# Nanobody mutations against a Flavobacterium DUF4783 protein

The target was a DUF4783 domain-containing protein from Flavobacterium alkalisoli, possibly a single domain of it.

Target sequence: MKKITLLLFLFLGLSSFAQENGVFVVSEGDKKITVVLDTKLPYLELNKPTLLKTYFENIDIKNSSSIARGLRKKEQCGDNCAAWELIIDEKGVVDGYFKITFYYELSGDRENKKMYVSIPVKD

The site lay across several strands, with adjoining loops and a little helix, and mixed hydrophobic and aromatic side chains with charged ones. The binder was a nanobody, numbered here sequentially along its chain.

Starting nanobody: QVQLQESGGGLVQAGGSLRLSCAASGSVSSGYPMGWYRQAPGKQREFVAISLETQIFYAGSVKGRFTISRDNAKNTVYLQMNSLEPEDTAVYYCNVDGGRPEYWGQGTQVTVSA

The predicted pose of the binder on its target:
Amino acid sequence: MKKITLLLFLFLGLSSFAQENGVFVVSEGDKKITVVLDTKLPYLELNKPTLLKTYFENIDIKNSSSIARGLRKKEQCGDNCAAWELIIDEKGVVDGYFKITFYYELSGDRENKKMYVSIPVKD
Amino acid sequence: QVQLQESGGGLVQAGGSLRLSCAASGSVSSGYPMGWYRQAPGKQREFVAISLETQIFYAGSVKGRFTISRDNAKNTVYLQMNSLEPEDTAVYYCNVDGGRPEYWGQGTQVTVSA
Repeated sequence: MKKITLLLFLFLGLSSFAQENGVFVVSEGDKKITVVLDTKLPYLELNKPTLLKTYFENIDIKNSSSIARGLRKKEQCGDNCAAWELIIDEKGVVDGYFKITFYYELSGDRENKKMYVSIPVKD
Repeated sequence: QVQLQESGGGLVQAGGSLRLSCAASGSVSSGYPMGWYRQAPGKQREFVAISLETQIFYAGSVKGRFTISRDNAKNTVYLQMNSLEPEDTAVYYCNVDGGRPEYWGQGTQVTVSA
């Protein structure tokens, strides 16, 4: 049952699954960005510091930026990993969601792209 | 409702400088990224720069030549464009990424002659 459902999502090219345990994924083609909350919760809470990591597949992290209100870079945790501190407030929340936007440039193409994740915010 | 008005475009010789401004009217949260895109004739609109507080990202083609800045008290974003090249010729659009929808200005023409 579980494996069949996961396989169907992969064949259909769905980009927004596996949000359990504080993991949020967005993808376009072979480009993939994974956000992992240290809380392992599938939501953010207002005014509470949250640590998170962003992982980039087939995107050069040095030619990218992760942009959201209250997001502050802590350190790079690998060639394709960055660690962040996030403290959200109501100004960054739209319709119960908090958006993190990733701007990046494809090497060789010089084409600029963006993707985003929307993370639920607990009341 | 957000309305964006660009200004500061014009004709300049290669190697010259221009400063673009984009004033936002209406409700614009300081939590929304603001930035610049451009579109040359016959090309797709391309990203130039984005800013949210201290978070800034530039397209590689303008990095080191262009500087984005923002005055949240005036709801205004600026683009200082130095060392302009003919390839920078385009209509420059202001953008506010407020989630849904994004807001766009009407554009200001920048023309860089050889």

All structures and outcomes reflect a computed view of the interface, not laboratory measurements.

## Round 1: G98Q

The binder was altered by G98Q in CDR3, and its predicted grip loosened. Gly98 had grazed target Val94, whereas glutamine found no stable partner, and binder Pro33 lost its packing against target Ile67.

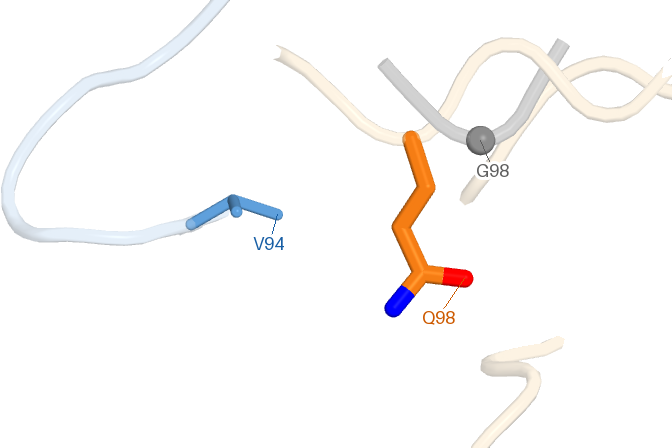
G98Q near target Val94, with the old side chain gray, the new one orange and target residues blue. In every panel, a dashed line is a polar contact in that particular model; some don't hold up in repeat predictions, and the text doesn't count them.

## Round 2: G31Q and F57L

The G31Q/F57L variant was predicted to bind far less tightly than the current lead, still the starting design. In CDR1, Gly31 had only brushed target Arg69, while glutamine lay against Arg69, Lys91 and Gly92 and hydrogen-bonded to the Lys91 backbone. In CDR2, Phe57 had covered target Asn63, Ser64, Ser65 and Tyr103; leucine gave up Asn63 and Ser64 and picked up Ile67. Losing the broad ring may have outweighed the glutamine's gains.

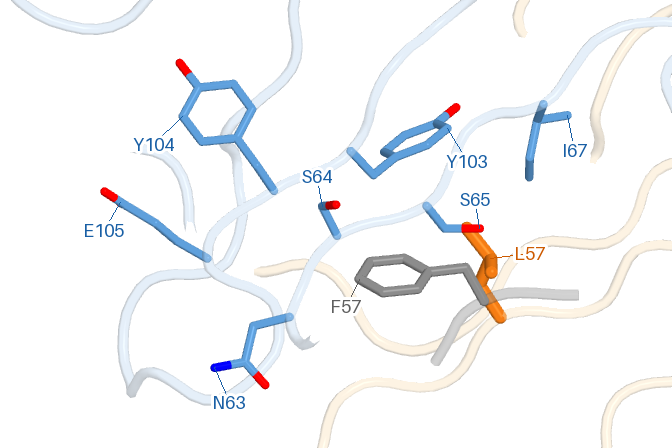
F57L among target Asn63, Ser64, Ser65, Ile67 and Tyr103.

## Round 3: I50W

With I50W engineered into CDR2, the target was expected to find the binder a far looser partner. Ile50 had nestled against target Ile67 and Tyr103, and the variant could not be placed reliably. Tryptophan was probably too bulky for this spot.

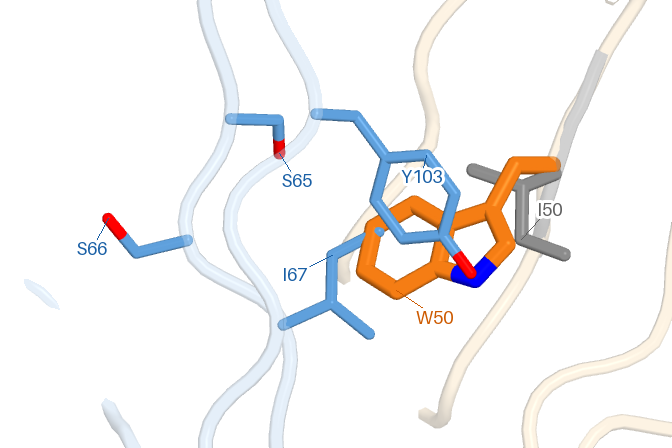
I50W, laid onto the earlier design's pose, beside target Ile67 and Tyr103.

## Round 4: S30G and P33L

The CDR1 pair S30G/P33L was classed as strongly affinity-lowering in the prediction. Ser30 had skimmed target Arg69 and Lys91, and Pro33 had rested on target Ile67. No dependable binding arrangement emerged. Both mutations allow more backbone freedom, which may have unsettled the loop.

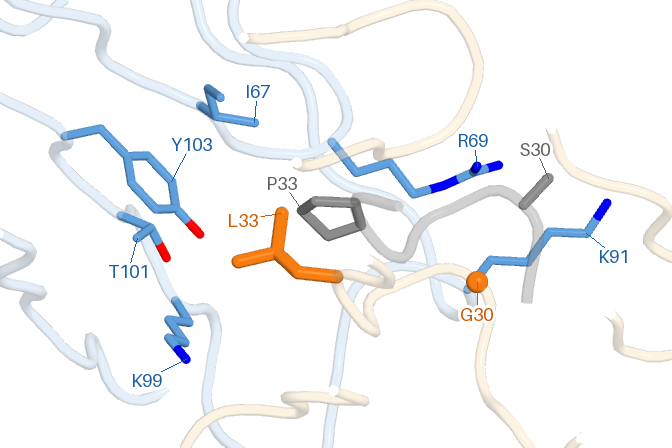
P33L and S30G near target Ile67, Arg69 and Lys91.

## Round 5: P33F and L52F

P33F with L52F greatly impaired predicted binding. Pro33 and CDR2's Leu52 had shared target Ile67, with the leucine also touching Ala68 and Arg69. The variant's position on the target was uncertain, perhaps because the new rings crowded the same patch.

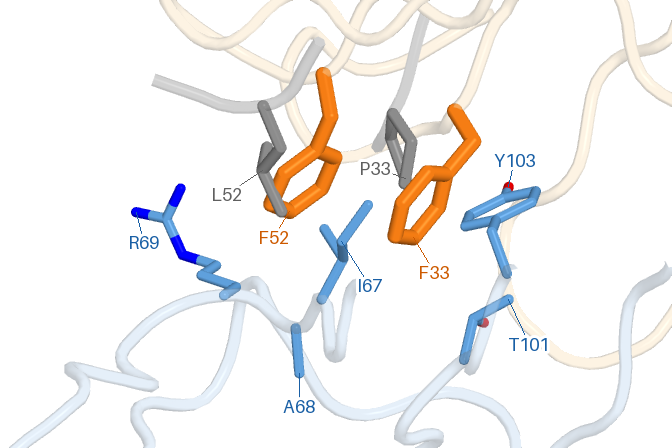
L52F and P33F around target Ile67, Ala68 and Arg69.

## Round 6: G31A and R100Y

Swapped into the current lead, G31A and R100Y boosted predicted binding, and both were carried forward. Alanine's methyl group turned a glancing contact with target Arg69 into packing against Arg69 and Lys91, although binder Ser29 lost its hydrogen bond to the Lys91 backbone. Neither arginine nor tyrosine at CDR3 position 100 held a lasting contact. Removing a positive charge near a lysine-rich surface may also have helped, but the mutations were not tested separately.

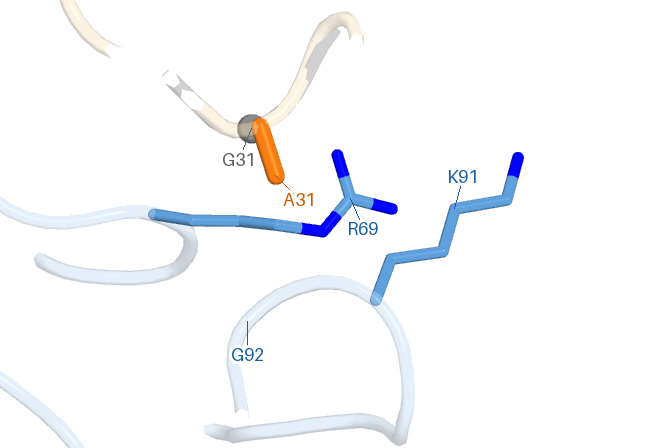
G31A beside target Arg69, Lys91 and Gly92.

## Round 7: A31W and A59T

A31W and A59T together loosened the modelled grip. Tryptophan met the same target residues as alanine, Arg69 and Lys91. In CDR2, threonine turned Ala59's faint contact with target Asn112 into a hydrogen bond, but neighboring Gly60 lost its backbone bond to target Arg110.

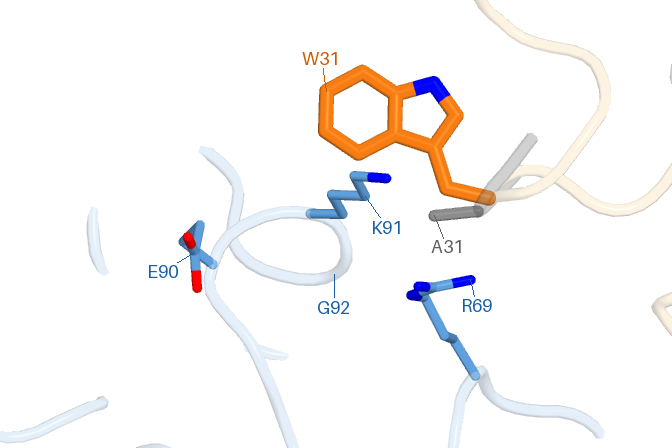
A31W near target Arg69, Glu90, Lys91 and Gly92.

## Round 8: A59S

The A59S variant was computed to bind less tightly than the current lead. Where alanine had grazed target Asn112, serine hydrogen-bonded to target Glu105. The contacts did not explain the decline, though a hydroxyl must give up water to bind, and a new bond need not repay that cost.

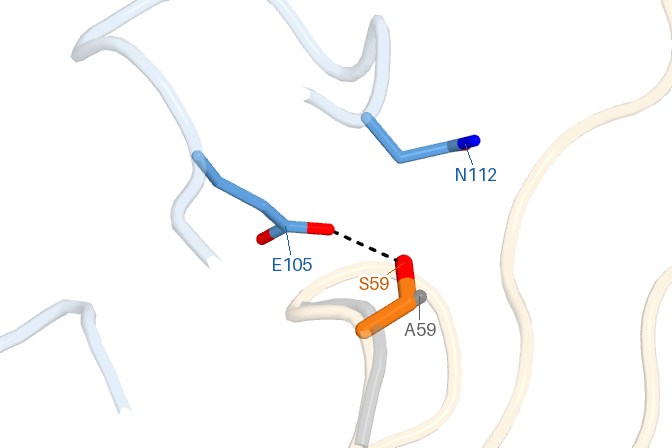
A59S with target Glu105 and Asn112.

## Round 9: A59K and D97W

Given A59K and D97W, the binder became a much looser predicted partner, with no reliable placement. Ala59 had made little contact, but Asp97 in CDR3 had formed salt bridges with target Lys99 and Lys114 and a hydrogen bond with Tyr103. Tryptophan could not supply that charge pairing, and the added lysine may have compounded the problem.

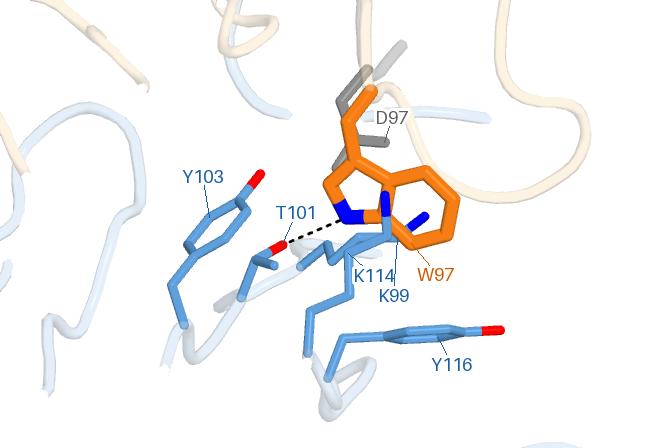
D97W near target Lys99, Tyr103 and Lys114.

## Round 10: F57Y and A59G

F57Y/A59G came out as sharply affinity-lowering in the prediction. Tyrosine hydrogen-bonded to the backbone of target Asn63 and kept Ser65 and Tyr103, but lacked the packing on Asn63, Ser64 and Tyr104 that Phe57 had in the current lead. Gly59 only brushed target Glu105 and Asn112, and binder Asp97 lost its salt bridge to target Lys114. The hydroxyl may have shifted the ring, or the glycine may have loosened the backbone.

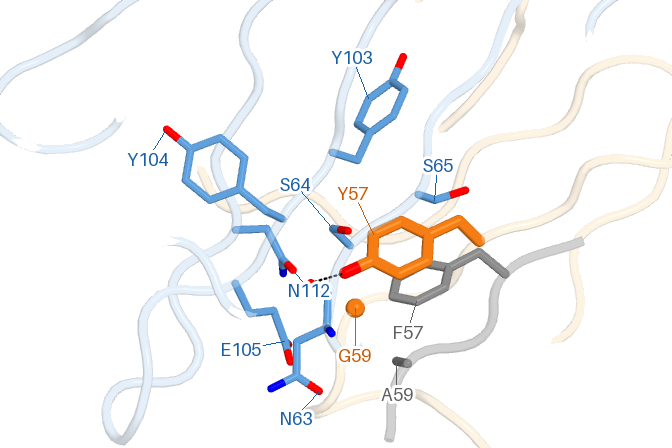
F57Y and A59G with target Asn63, Ser65, Tyr103, Glu105 and Asn112.

## Round 11: A59S and D97W

A59S combined with D97W severely impaired predicted binding, and no trustworthy complex emerged. A59S alone had cost less and left the binder docked, so the further drop pointed to D97W. It probably reflected the loss of the acid facing target Lys99 and Lys114, the bulk of tryptophan, or both.

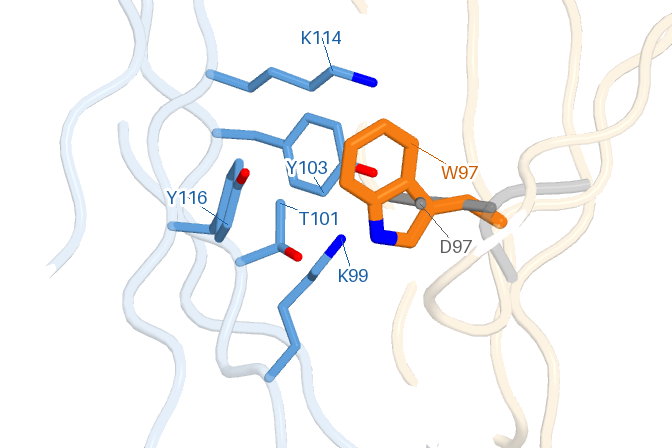
D97W beside target Lys99, Thr101, Tyr103 and Lys114.

## Round 12: P33A

Introduced into the current lead, P33A greatly weakened predicted binding. Pro33 touched target Ile67 and Tyr103 only lightly in this design, and alanine kept no consistent contact. Binder Gly99 gained a backbone hydrogen bond to target Lys99, while binder Gly60 lost its bond to target Arg110. So large a penalty for so light a contact suggested that proline also shaped CDR1.

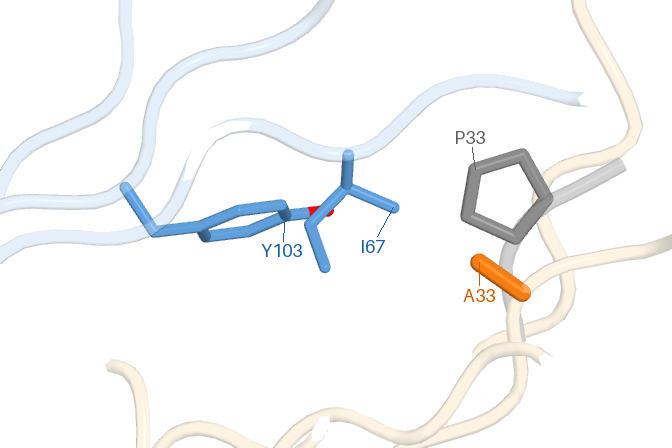
P33A near target Ile67 and Tyr103.

## Round 13: S30A and L52W

The binder was altered by S30A and L52W, and its computed grip slackened. Ala30 lost serine's faint contact with target Arg69. Trp52 kept leucine's packing on target Ile67, Ala68 and Arg69 and added hydrogen bonds to the Ala68 and Leu71 backbones. Other new contacts appeared nearby, but binder Glu53 lost its salt bridge to Arg69 and binder Gln55 its bond to Ala68. The larger ring may have displaced useful neighbors.

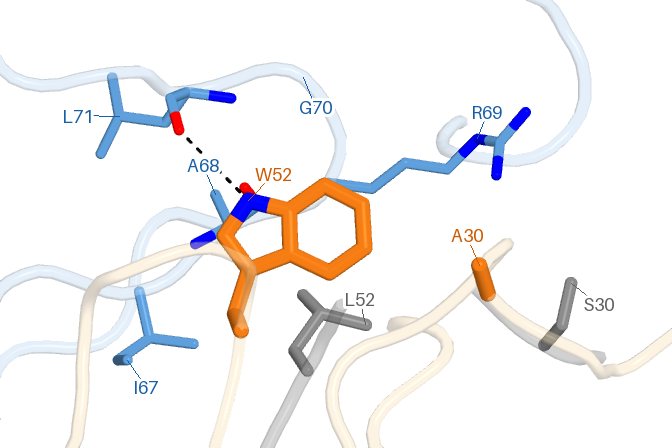
L52W and S30A with target Ile67, Ala68, Arg69 and Leu71.

## Round 14: I50F and F57T

The I50F/F57T variant was predicted to bind far more weakly than the current lead, and its placement was unresolved. Ile50 and Phe57 had both leaned on target Tyr103. Enlarging one while shrinking the other plausibly spoiled the fit around that ring.

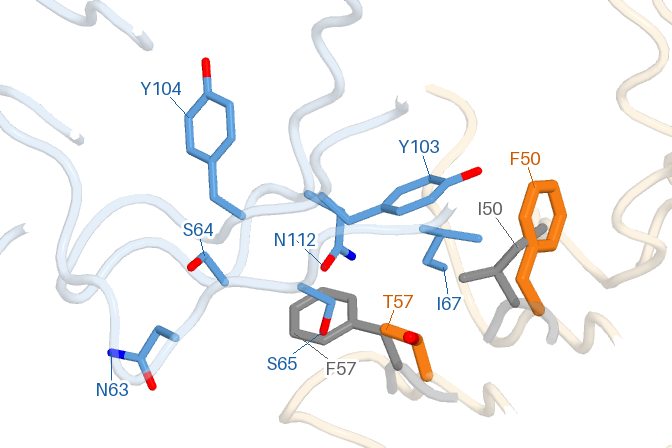
F57T and I50F near target Ser65, Ile67 and Tyr103.

## Round 15: G98S

G98S made the binder a looser partner in the prediction. Serine brushed target Lys99 instead of Val94, and binder Gly60 lost its bond to target Arg110. With glutamine also disfavored, position 98 seemed to need glycine's small size or backbone freedom.

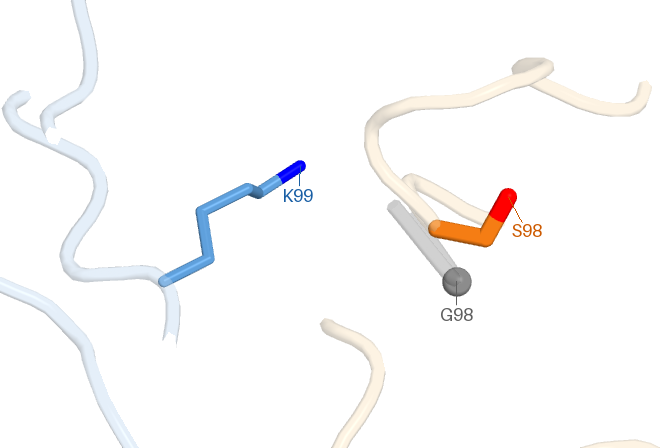
G98S beside target Lys99.

## Round 16: A31G and G98P

A31G/G98P was classed as lowering predicted affinity. Gly31 gave up alanine's packing on target Arg69 and Lys91, while Pro98, like glycine, only grazed target Val94. Binder Gly99 and Glu102 gained bonds to target Lys99, but binder Asp97 lost target Lys114 and CDR2 lost contacts with target Tyr104 and Arg110. Either mutation could have been responsible.

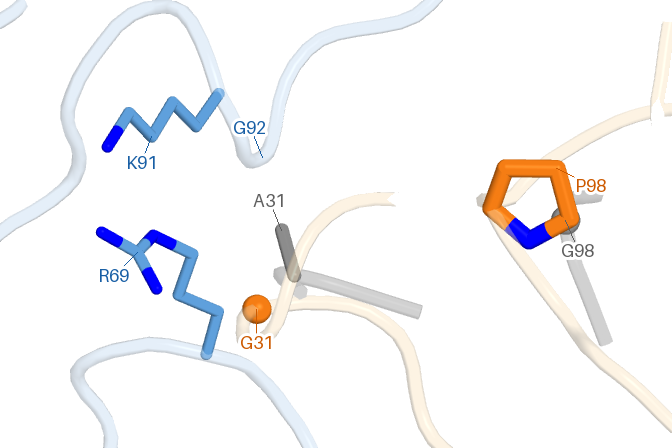
A31G and G98P, with target Arg69, Lys91 and Gly92.

## Round 17: I56T

I56T in CDR2 improved predicted binding and joined the current lead. Isoleucine had skimmed target Ser65, and threonine skimmed Ser65 and Ile67. CDR1 resettled, gaining packing on target Gly92 and Tyr103, while the bonds from binder Gly60 to target Arg110 and from binder Asp97 to target Lys99 disappeared. The contacts offered no clear explanation, though a polar residue may have suited this peripheral position.

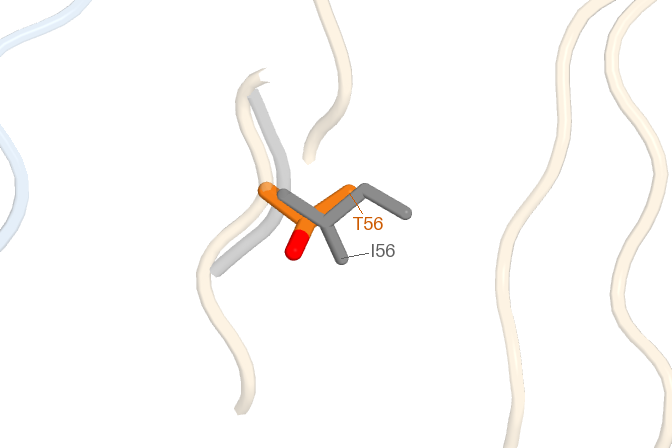
I56T, with no target residue close enough to be drawn.

## Round 18: G99F and P101G

Swapped into CDR3, G99F and P101G boosted predicted binding and were kept. Gly99 had hardly reached target Lys99, whereas phenylalanine packed against target Val94, Tyr97 and Lys99, and its backbone hydrogen-bonded to Lys99. Position 101 stayed out of steady contact. Binder Tyr100 now lay on target Val94, which binder Tyr32 had left, and hydrogen-bonded to target Asp95. The ring plausibly covered a hydrophobic patch while glycine let the loop adjust, though their shares were not separated.

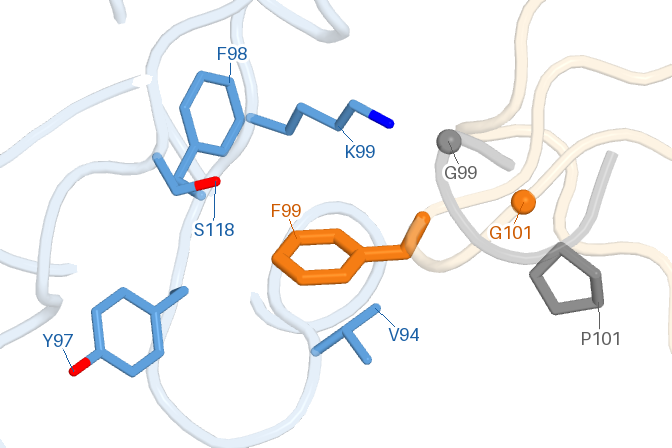
G99F and P101G, with the old binder laid onto the new pose, near target Val94, Tyr97 and Lys99.

## What this target wanted from a binder

The best design carried G31A, I56T, G99F, R100Y and P101G. It was predicted to bind far better than the start, through a confidently modelled interface.

Final nanobody: QVQLQESGGGLVQAGGSLRLSCAASGSVSSAYPMGWYRQAPGKQREFVAISLETQTFYAGSVKGRFTISRDNAKNTVYLQMNSLEPEDTAVYYCNVDGFYGEYWGQGTQVTVSA

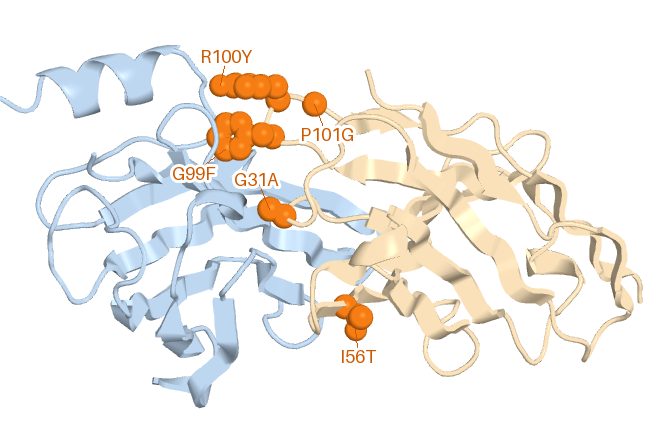
The final complex, with the target pale blue, the binder pale orange and side chains that differ from the start as orange spheres.

The predictions favored closely fitted hydrophobic side chains around target Ile67 and Tyr103: binder Pro33, Ile50, Leu52 and Phe57, supported by framework Phe47. They also favored keeping acids opposite the target's basic residues, with binder Asp97 and Glu102 facing Lys114 and binder Glu53 facing Arg69, though of these only Asp97 was varied.

At the edges, the preferred binder had alanine at 31 and 59, threonine at 56 and glycine at 98. Aromatic residues at 99 and 100, followed by glycine at 101, extended the interface over target Val94, Asp95 and Tyr97.

The predictions argued against replacing binder Pro33, putting tryptophan at 50 or 97, and adding a side chain at 98. Variants that enlarged Leu52 or replaced Phe57 also fared worse, although always with a second mutation present. An extra hydrogen bond was not, by itself, a sign of tighter predicted binding.